# Computed Effects of Single Replacements in a Minibinder Against an Actinomycete Nucleotidyltransferase Domain-Containing Protein

The target was a nucleotidyltransferase domain-containing protein from Actinomycetes, and the binder was a 73-residue minibinder that served as the first working design.

Target sequence: MSVSFGPVPVLTDALAGLDGVDRAYIYGSWAARYNGEPGPLPADVDVLVVGTPDADALFDLAEEASRRLRREVTMHRVSAAAWEAPTGDPFLTGVRERPLVRLNLDLDPC

Starting binder sequence: SYEEELLKFVEKIDPELAKAFKELFLHFKKKRDYSNISEILSFLDQALDASPKKRNKFLKKIIPIFQKIAASQ

Predicted complex (target, then binder):
């Protein structure tokens, strides 16, 4: 699979098997490019994970995804409360104000 | 402050990592880029919830990411 167009299925598959994930999004420059903003493909893929997954498991998934995609994958864990009401958090406010790609985790990934 | 508390904890792990984060916070405060400061603090908080080996590896991973952002400003 080409690393340039592989992040959505790779990340969806990786996160679908992880307990505690409510929702997940790609954000940042990759999501902006995917949604039509011009520019080169970014070297990094930024993932926001809403829920309560185990931190060690999340770091392991990010490392595996980085190897598969040959891109730096970072994963933020945020609570549903913080995501729905990000008062006083300029990072989460900024994420919500920019293009997002929602990963479809409500389907069985087989 | 919460920033100072997290930095003291990072310094106990590795003073060179703490120095790198202090320099990043100084840069982003000068640029009034509070979104990147908040993102780093969120990563530090998440890292504190991880095992020491994975925490330390993750902290070393994100520093160059933010250093590239800082260099572009």
């Amino acid at each position: 699979m080409s690393v340039s167009f592989g992040p959505v299925p790779v990340l969806t598959d990786a996160l679908a098997g992880l307990d505690g994930v409510d929702r997940a999004y790609i954000y940042g420059s990759w999501a902006a490019r995917y949604n039509g903003e011009p520019g080169p493909l970014p070297a990094d893929v930024d993932v926001l994970v809403v829920g309560t997954p185990d931190a060690d498991a999340l770091f392991d998934l990010a490392e595996e995804a980085s190897r598969r995609l040959r891109r730096e994958v970072t994963m933020h864990r945020v609570s549903a409360a913080a995501w729905e009401a990000p008062t006083g958090d300029p990072f989460l406010t900024g994420v919500r104000e920019r293009p997002l790609v929602r990963l479809n985790l409500d389907l069985d990934p087989c | 402050s919460y920033e100072e508390e997290l930095l003291k904890f990072v310094e106990k792990i590795d003073p060179e990592l703490a120095k790198a984060f202090k320099e990043l916070f100084l840069h982003f405060k000068k640029k009034r880029d509070y979104s990147n400061i908040s993102e780093i603090l969120s990563f530090l908080d998440q890292a504190l919830d991880a095992s020491p080996k994975k925490r330390n590896k993750f902290l070393k991973k994100i520093i160059p990411i933010f250093q590239k952002i800082a260099a572009s400003q």

Every structure and every binding outcome reported here was computed, not measured.

## Trial 1: F43Y

The binder was changed by F43Y. What followed for predicted binding was no net effect, and the working design was kept. Position 43 lies in the binder's third helix, where Phe43 packed against target His76. Tyr43 kept that contact and added a hydrogen bond to target Thr74. Both side chains are aromatic, which probably explains why either suited His76; the extra polar contact brought no predicted gain.

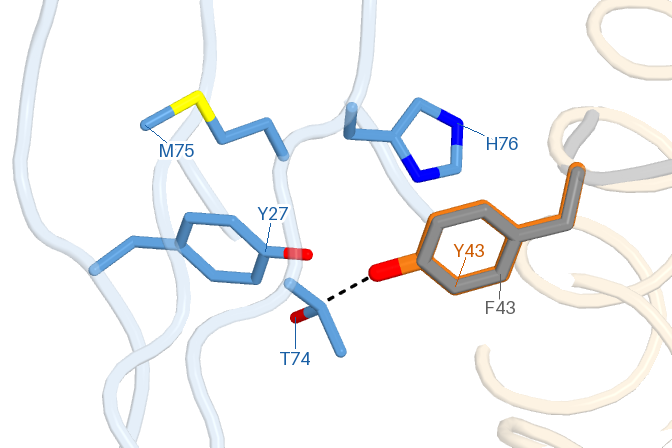
Close-up of F43Y, with the old side chain in gray, the new one in orange and target residues Tyr27, Thr74, Met75 and His76 in blue. The close-ups each come from a single predicted structure, whose polar contacts are dashed; the text follows the consensus of the predictions, so the two can differ.

## Trial 2: E39L

The predicted effect of E39L on binding was neutral, so Glu39 stayed. In the binder's third helix, Glu39 hydrogen-bonded to target Tyr27 and packed against target Phe91. Leu39 gave up the hydrogen bond, kept Phe91 and added packing on target His76, while binder Ser38 lost its own packing on Phe91. The likely reading is an even trade of a polar contact for a greasy one.

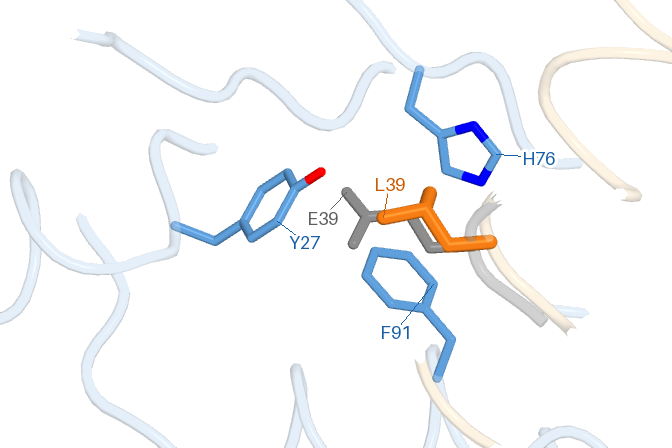
Close-up of E39L with target residues Tyr27, His76 and Phe91.

## Trial 3: A47W

Incorporating A47W was predicted to reduce affinity, and the replacement was not carried forward. Ala47, in the third helix, made only slight contact with target Phe59. Trp47 packed on target Ala55 and Phe59, and binder Lys54 and Lys57 also came to pack on Phe59. In exchange, binder Gln46 and Ala50 lost their packing on Phe59, and Ser51 lost its side-chain hydrogen bond to target Asp56. The large indole probably displaced neighbors that had already shared this surface well.

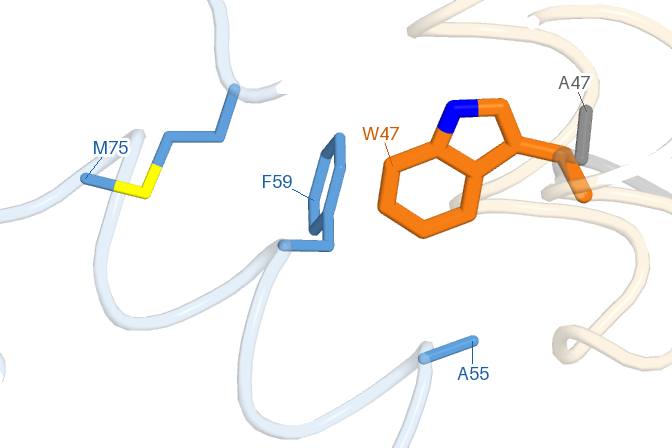
Close-up of A47W with target residues Ala55, Phe59 and Met75.

## Trial 4: Q46P

Entry for Q46P: relative to the working design, predicted binding deteriorated greatly, and Gln46 was retained. This third-helix residue packed on target Phe59 and Arg77, and its side chain hydrogen-bonded to the backbone of target Met75 and Arg77. With Pro46, the model no longer placed the binder with confidence, so there were no new contacts to compare. Proline fits poorly within a helix and cannot replace glutamine's side-chain hydrogen bonds, which probably accounts for the loss.

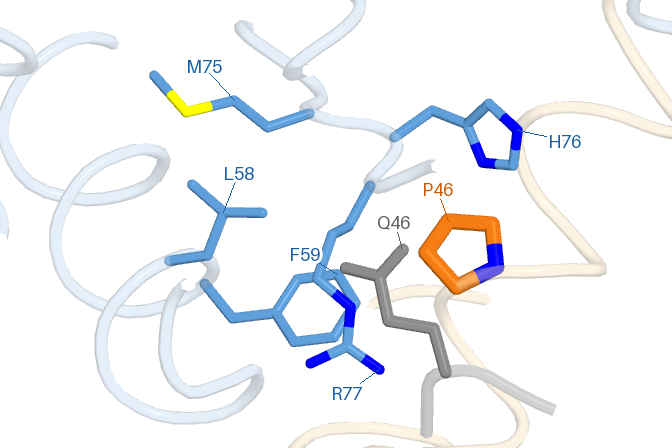
Close-up of Q46P with target residues Leu58, Phe59, Met75, His76 and Arg77.

## Trial 5: K61Y

With K61Y in place, the target was predicted to be engaged worse than by the working design, which remained unchanged. Lys61, in the binder's fourth helix, packed on target Glu72, formed a salt bridge with it and hydrogen-bonded to the backbone of target Val73. Tyr61 kept the packing and the backbone hydrogen bond but lost the salt bridge. Binder Lys68 formed a new one with Glu72, yet this did not restore the predicted binding. The missing positive charge at position 61 is the likeliest reason.

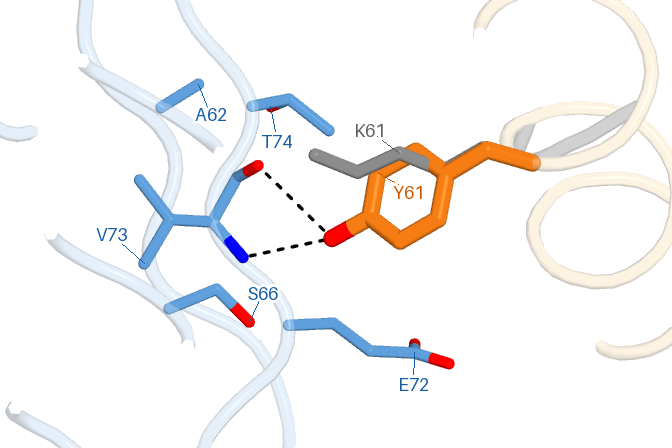
Close-up of K61Y with target residues Ala62, Ser66, Glu72, Val73 and Thr74.

## Trial 6: K54R

The binder was changed by K54R. What followed for predicted binding was no net effect, and Lys54 stayed. At this position in the fourth helix, lysine packed on target Asp56 and formed a salt bridge with target Asp60. Arg54 packed on Asp56, Phe59 and Asp60 and formed salt bridges with both acids. Since both side chains are positively charged, either probably meets the main need of this acidic patch; the additional contacts did not raise the prediction.

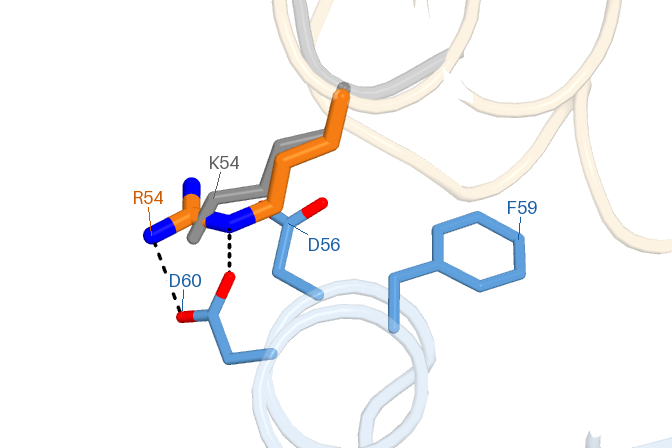
Close-up of K54R with target residues Asp56, Phe59 and Asp60.

## Trial 7: S42G

The predicted effect of S42G on binding was strongly positive, and the replacement was carried forward into a new working design. Ser42, in the third helix, had hydrogen-bonded to target His76 and packed against it. Gly42, with no side chain beyond hydrogen, was left with only marginal contact. The contacts alone would suggest a loss, so they do not explain this large predicted gain.

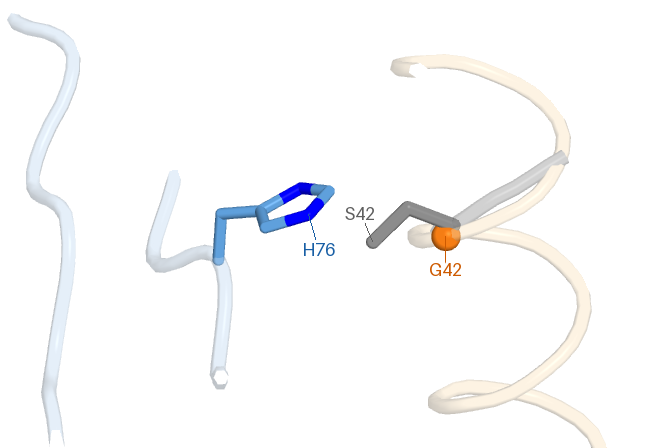
Close-up of S42G with target residue His76.

## Trial 8: S35A

Incorporating S35A, now alongside Gly42, was predicted not to alter affinity, and Ser35 was kept. This third-helix serine sat at the margin of target Pro90 and Phe91 without firm contact. Ala35 packed on Pro90, a modest nonpolar contact that was probably too small to matter.

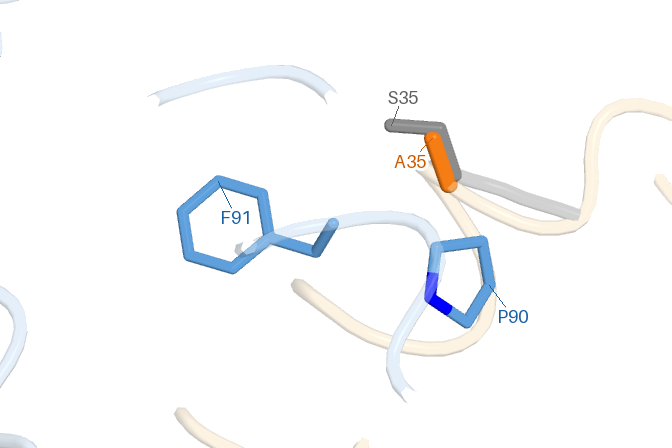
Close-up of S35A with target residues Pro90 and Phe91.

## Trial 9: K8S

Entry for K8S: relative to the working design, predicted binding persisted unchanged, and Lys8 remained. Position 8 is in the binder's first helix, and neither lysine nor serine held a steady contact with the target. Removing a positive charge there probably mattered little because the residue lies away from the interface.

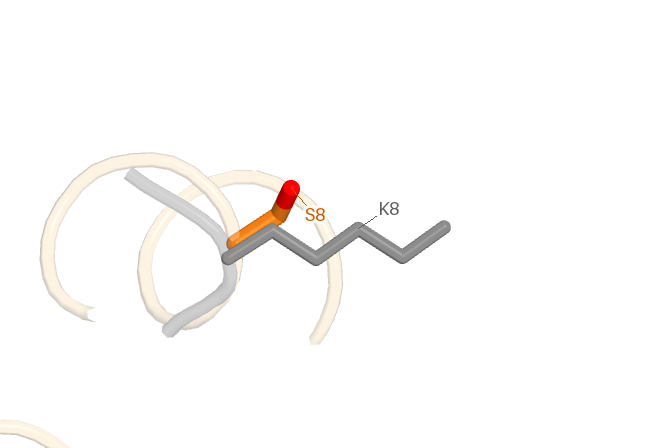
Close-up of K8S, with no target residue close enough to be drawn.

## Trial 10: I65K

With I65K in place, the target was predicted to be engaged as well as by the working design, and Ile65 was retained. In the fourth helix, Ile65 packed on target Glu72. Lys65 instead formed salt bridges with target Asp44 and Asp46. Lysine's charge suits these acids, but the new attraction probably did no more than offset the lost packing.

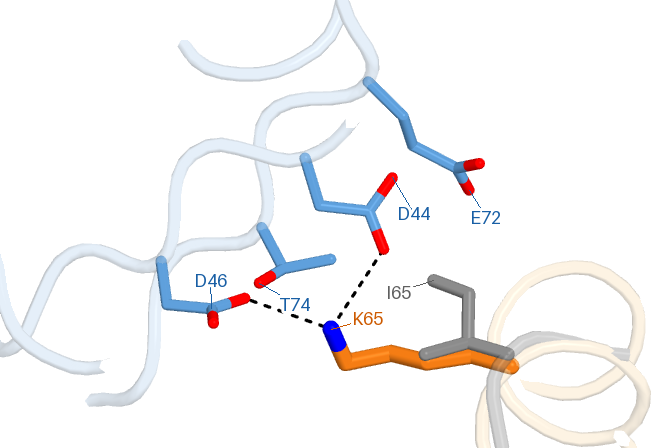
Close-up of I65K with target residues Asp44, Asp46, Glu72 and Thr74.

## Trial 11: K54E

The binder was changed by K54E. What followed was a large predicted impairment of binding, and Lys54 stayed in place. In the working design, this fourth-helix lysine packed on target Asp56, Phe59 and Asp60 and formed a salt bridge with Asp60. With Glu54, the modelled complex lost its confident placement. A negative charge facing two aspartates would be expected to repel them, in contrast to the arginine tried earlier at this position.

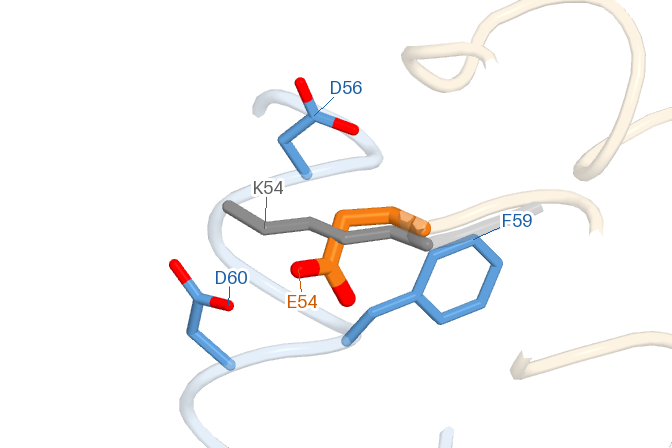
Close-up of K54E, with the variant laid onto the earlier design's pose and target residues Asp56, Phe59 and Asp60 drawn.

## Trial 12: K57R

The predicted effect of K57R on binding was neutral, and Lys57 was kept. This fourth-helix residue packed on target Glu63 and formed a salt bridge with it. Arg57 preserved the salt bridge, though not the packing. Retaining the positive charge was probably enough to hold the prediction level.

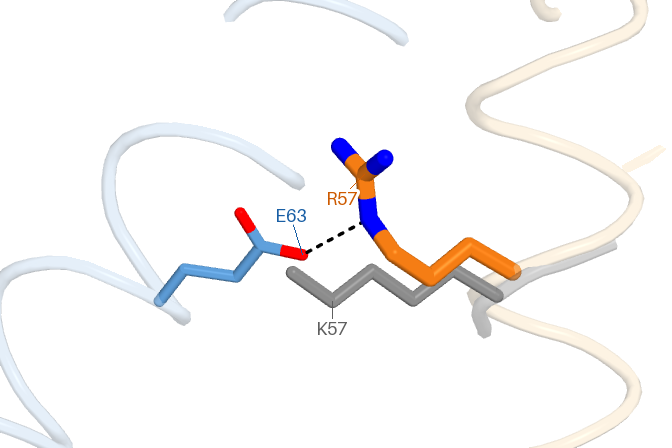
Close-up of K57R with target residue Glu63.

## Trial 13: D49E

Incorporating D49E was predicted not to alter affinity, and the working design kept Asp49. The third-helix aspartate formed a salt bridge with target Arg77, and so did Glu49. The two acids carry the same charge and differ by only one carbon in length, a difference this site apparently tolerated.

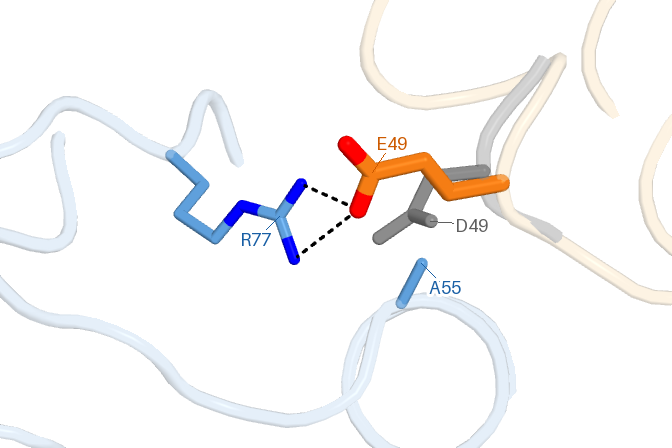
Close-up of D49E with target residues Ala55 and Arg77.

## Trial 14: A50M

Entry for A50M: relative to the working design, predicted binding improved, and the replacement was carried forward together with Gly42. Position 50 is in the loop between the binder's third and fourth helices. Ala50 packed on target Phe59, whereas Met50 reached both Ala55 and Phe59. Binder Lys57 lost its salt bridge with target Glu63 in the same model. The larger nonpolar surface of methionine probably outweighed that loss.

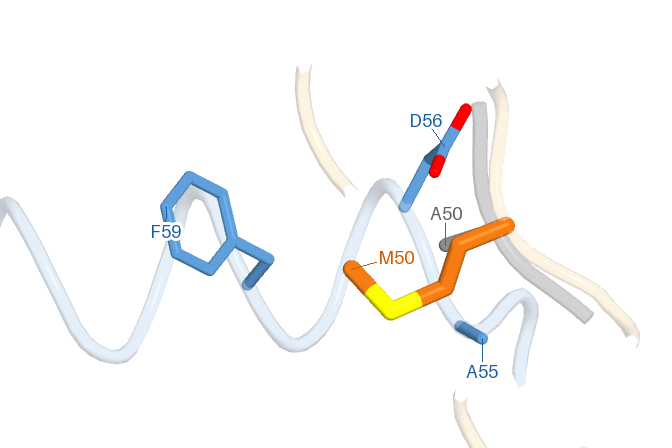
Close-up of A50M with target residues Ala55, Asp56 and Phe59.

## Trial 15: A70V

With A70V in place, the target was predicted to be engaged as well as by the working design, and Ala70 remained. Neither side chain at this fourth-helix position made steady contact with the target. The added bulk of valine therefore had no evident partner there.

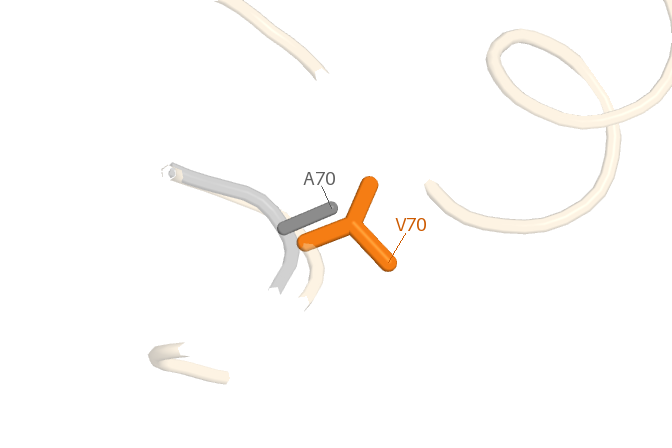
Close-up of A70V, with no target residue close enough to be drawn.

## Trial 16: K53E

The binder was changed by K53E. What followed for predicted binding was no net effect, and Lys53 was retained. Although it neighbors Lys54 in the fourth helix, position 53 had no steady target contact with either residue. The charge reversal was probably tolerated because this side chain does not face the acidic patch directly.

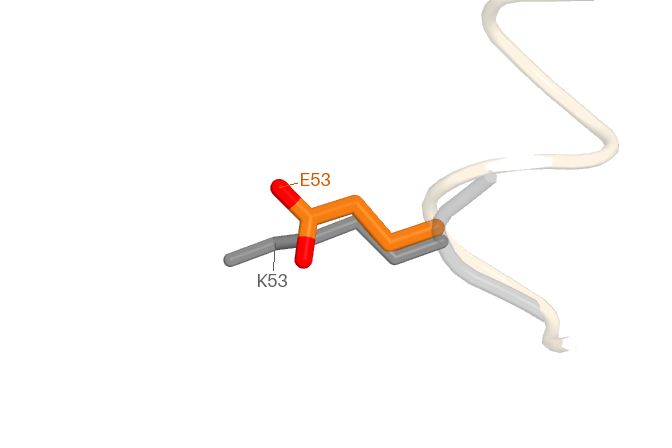
Close-up of K53E, with no target residue close enough to be drawn.

## Trial 17: E39L

The predicted effect of E39L on binding, retested with Gly42 and Met50 present, was neutral, and Glu39 stayed. Leu39 again exchanged the hydrogen bond to target Tyr27 for packing on target His76, while keeping Phe91. Binder Ser38 again lost its packing on Phe91, but binder Gln46 now gained a hydrogen bond to His76. Polar and nonpolar contacts again seemed to balance.

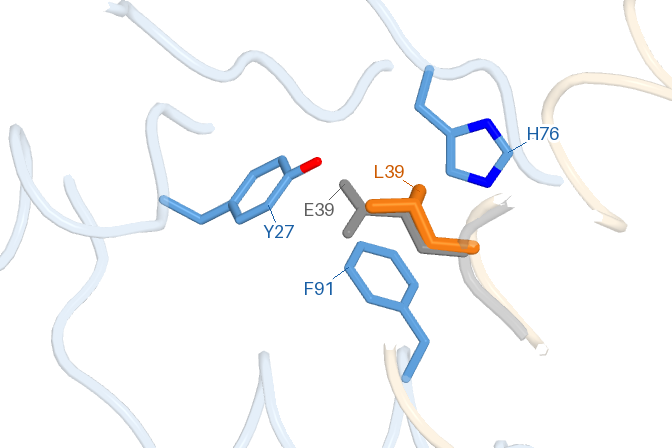
Close-up of E39L with target residues Tyr27, His76 and Phe91.

## Trial 18: N56D

Incorporating N56D was predicted not to alter affinity, and Asn56 was kept. Neither the neutral asparagine nor the negatively charged aspartate made steady target contact from this fourth-helix position. That separation from the target probably explains the indifference to charge.

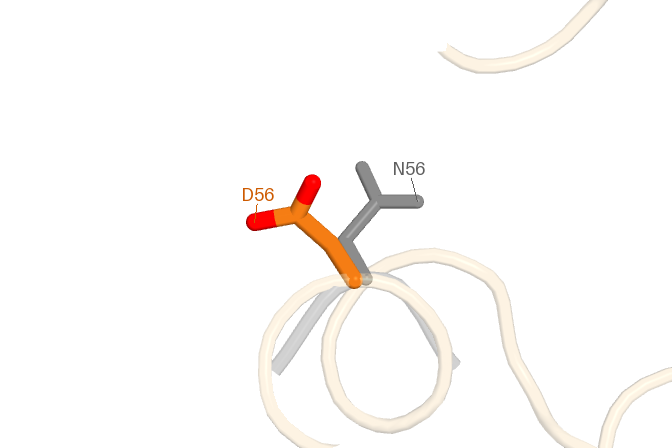
Close-up of N56D, with no target residue close enough to be drawn.

## Final Design

The best design overall was the starting binder with S42G and A50M. Its binding was predicted to be far better than that of the starting design, and its modelled interface was confident.

Final binder sequence: SYEEELLKFVEKIDPELAKAFKELFLHFKKKRDYSNISEILGFLDQALDMSPKKRNKFLKKIIPIFQKIAASQ

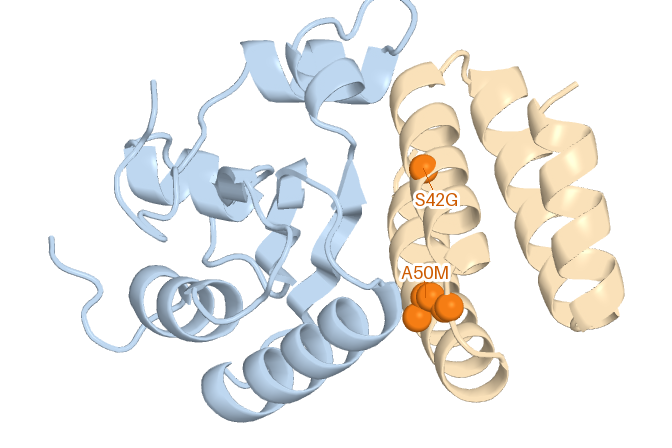
The whole final complex, with the target in pale blue, the binder in pale orange and the side chains that differ from the start as orange spheres.

## What This Target Wants From a Binder

The predictions favored a binder whose third and fourth helices, with the loop between them, carry the interface. Around target Asp56 and Asp60, position 54 needs a positive charge: lysine and arginine were equivalent, while glutamate was strongly disfavored. Lysine was also preferred to tyrosine at position 61, beside target Glu72. At position 57, lysine and arginine performed alike. Target Arg77 calls for the opposite charge, and either aspartate or glutamate at position 49 supplied it.

Target Phe59 and Ala55 favored a nonpolar side chain, but placement mattered: methionine at position 50 helped, whereas tryptophan at position 47 hurt. Near target His76, glycine at position 42 was strongly favored over serine for reasons the contacts do not show, and position 43 accepted either phenylalanine or tyrosine. Gln46 is best kept, or at least not replaced by proline.

Positions 35, 39 and 65 tolerated the changes tried, even where contacts shifted. Positions 8, 53, 56 and 70 made no steady contact and offered no predicted gain. Tyr34, Ser38, Ser51 and Phe58 also touch the target in the final model, but they were never varied, so their importance remains untested.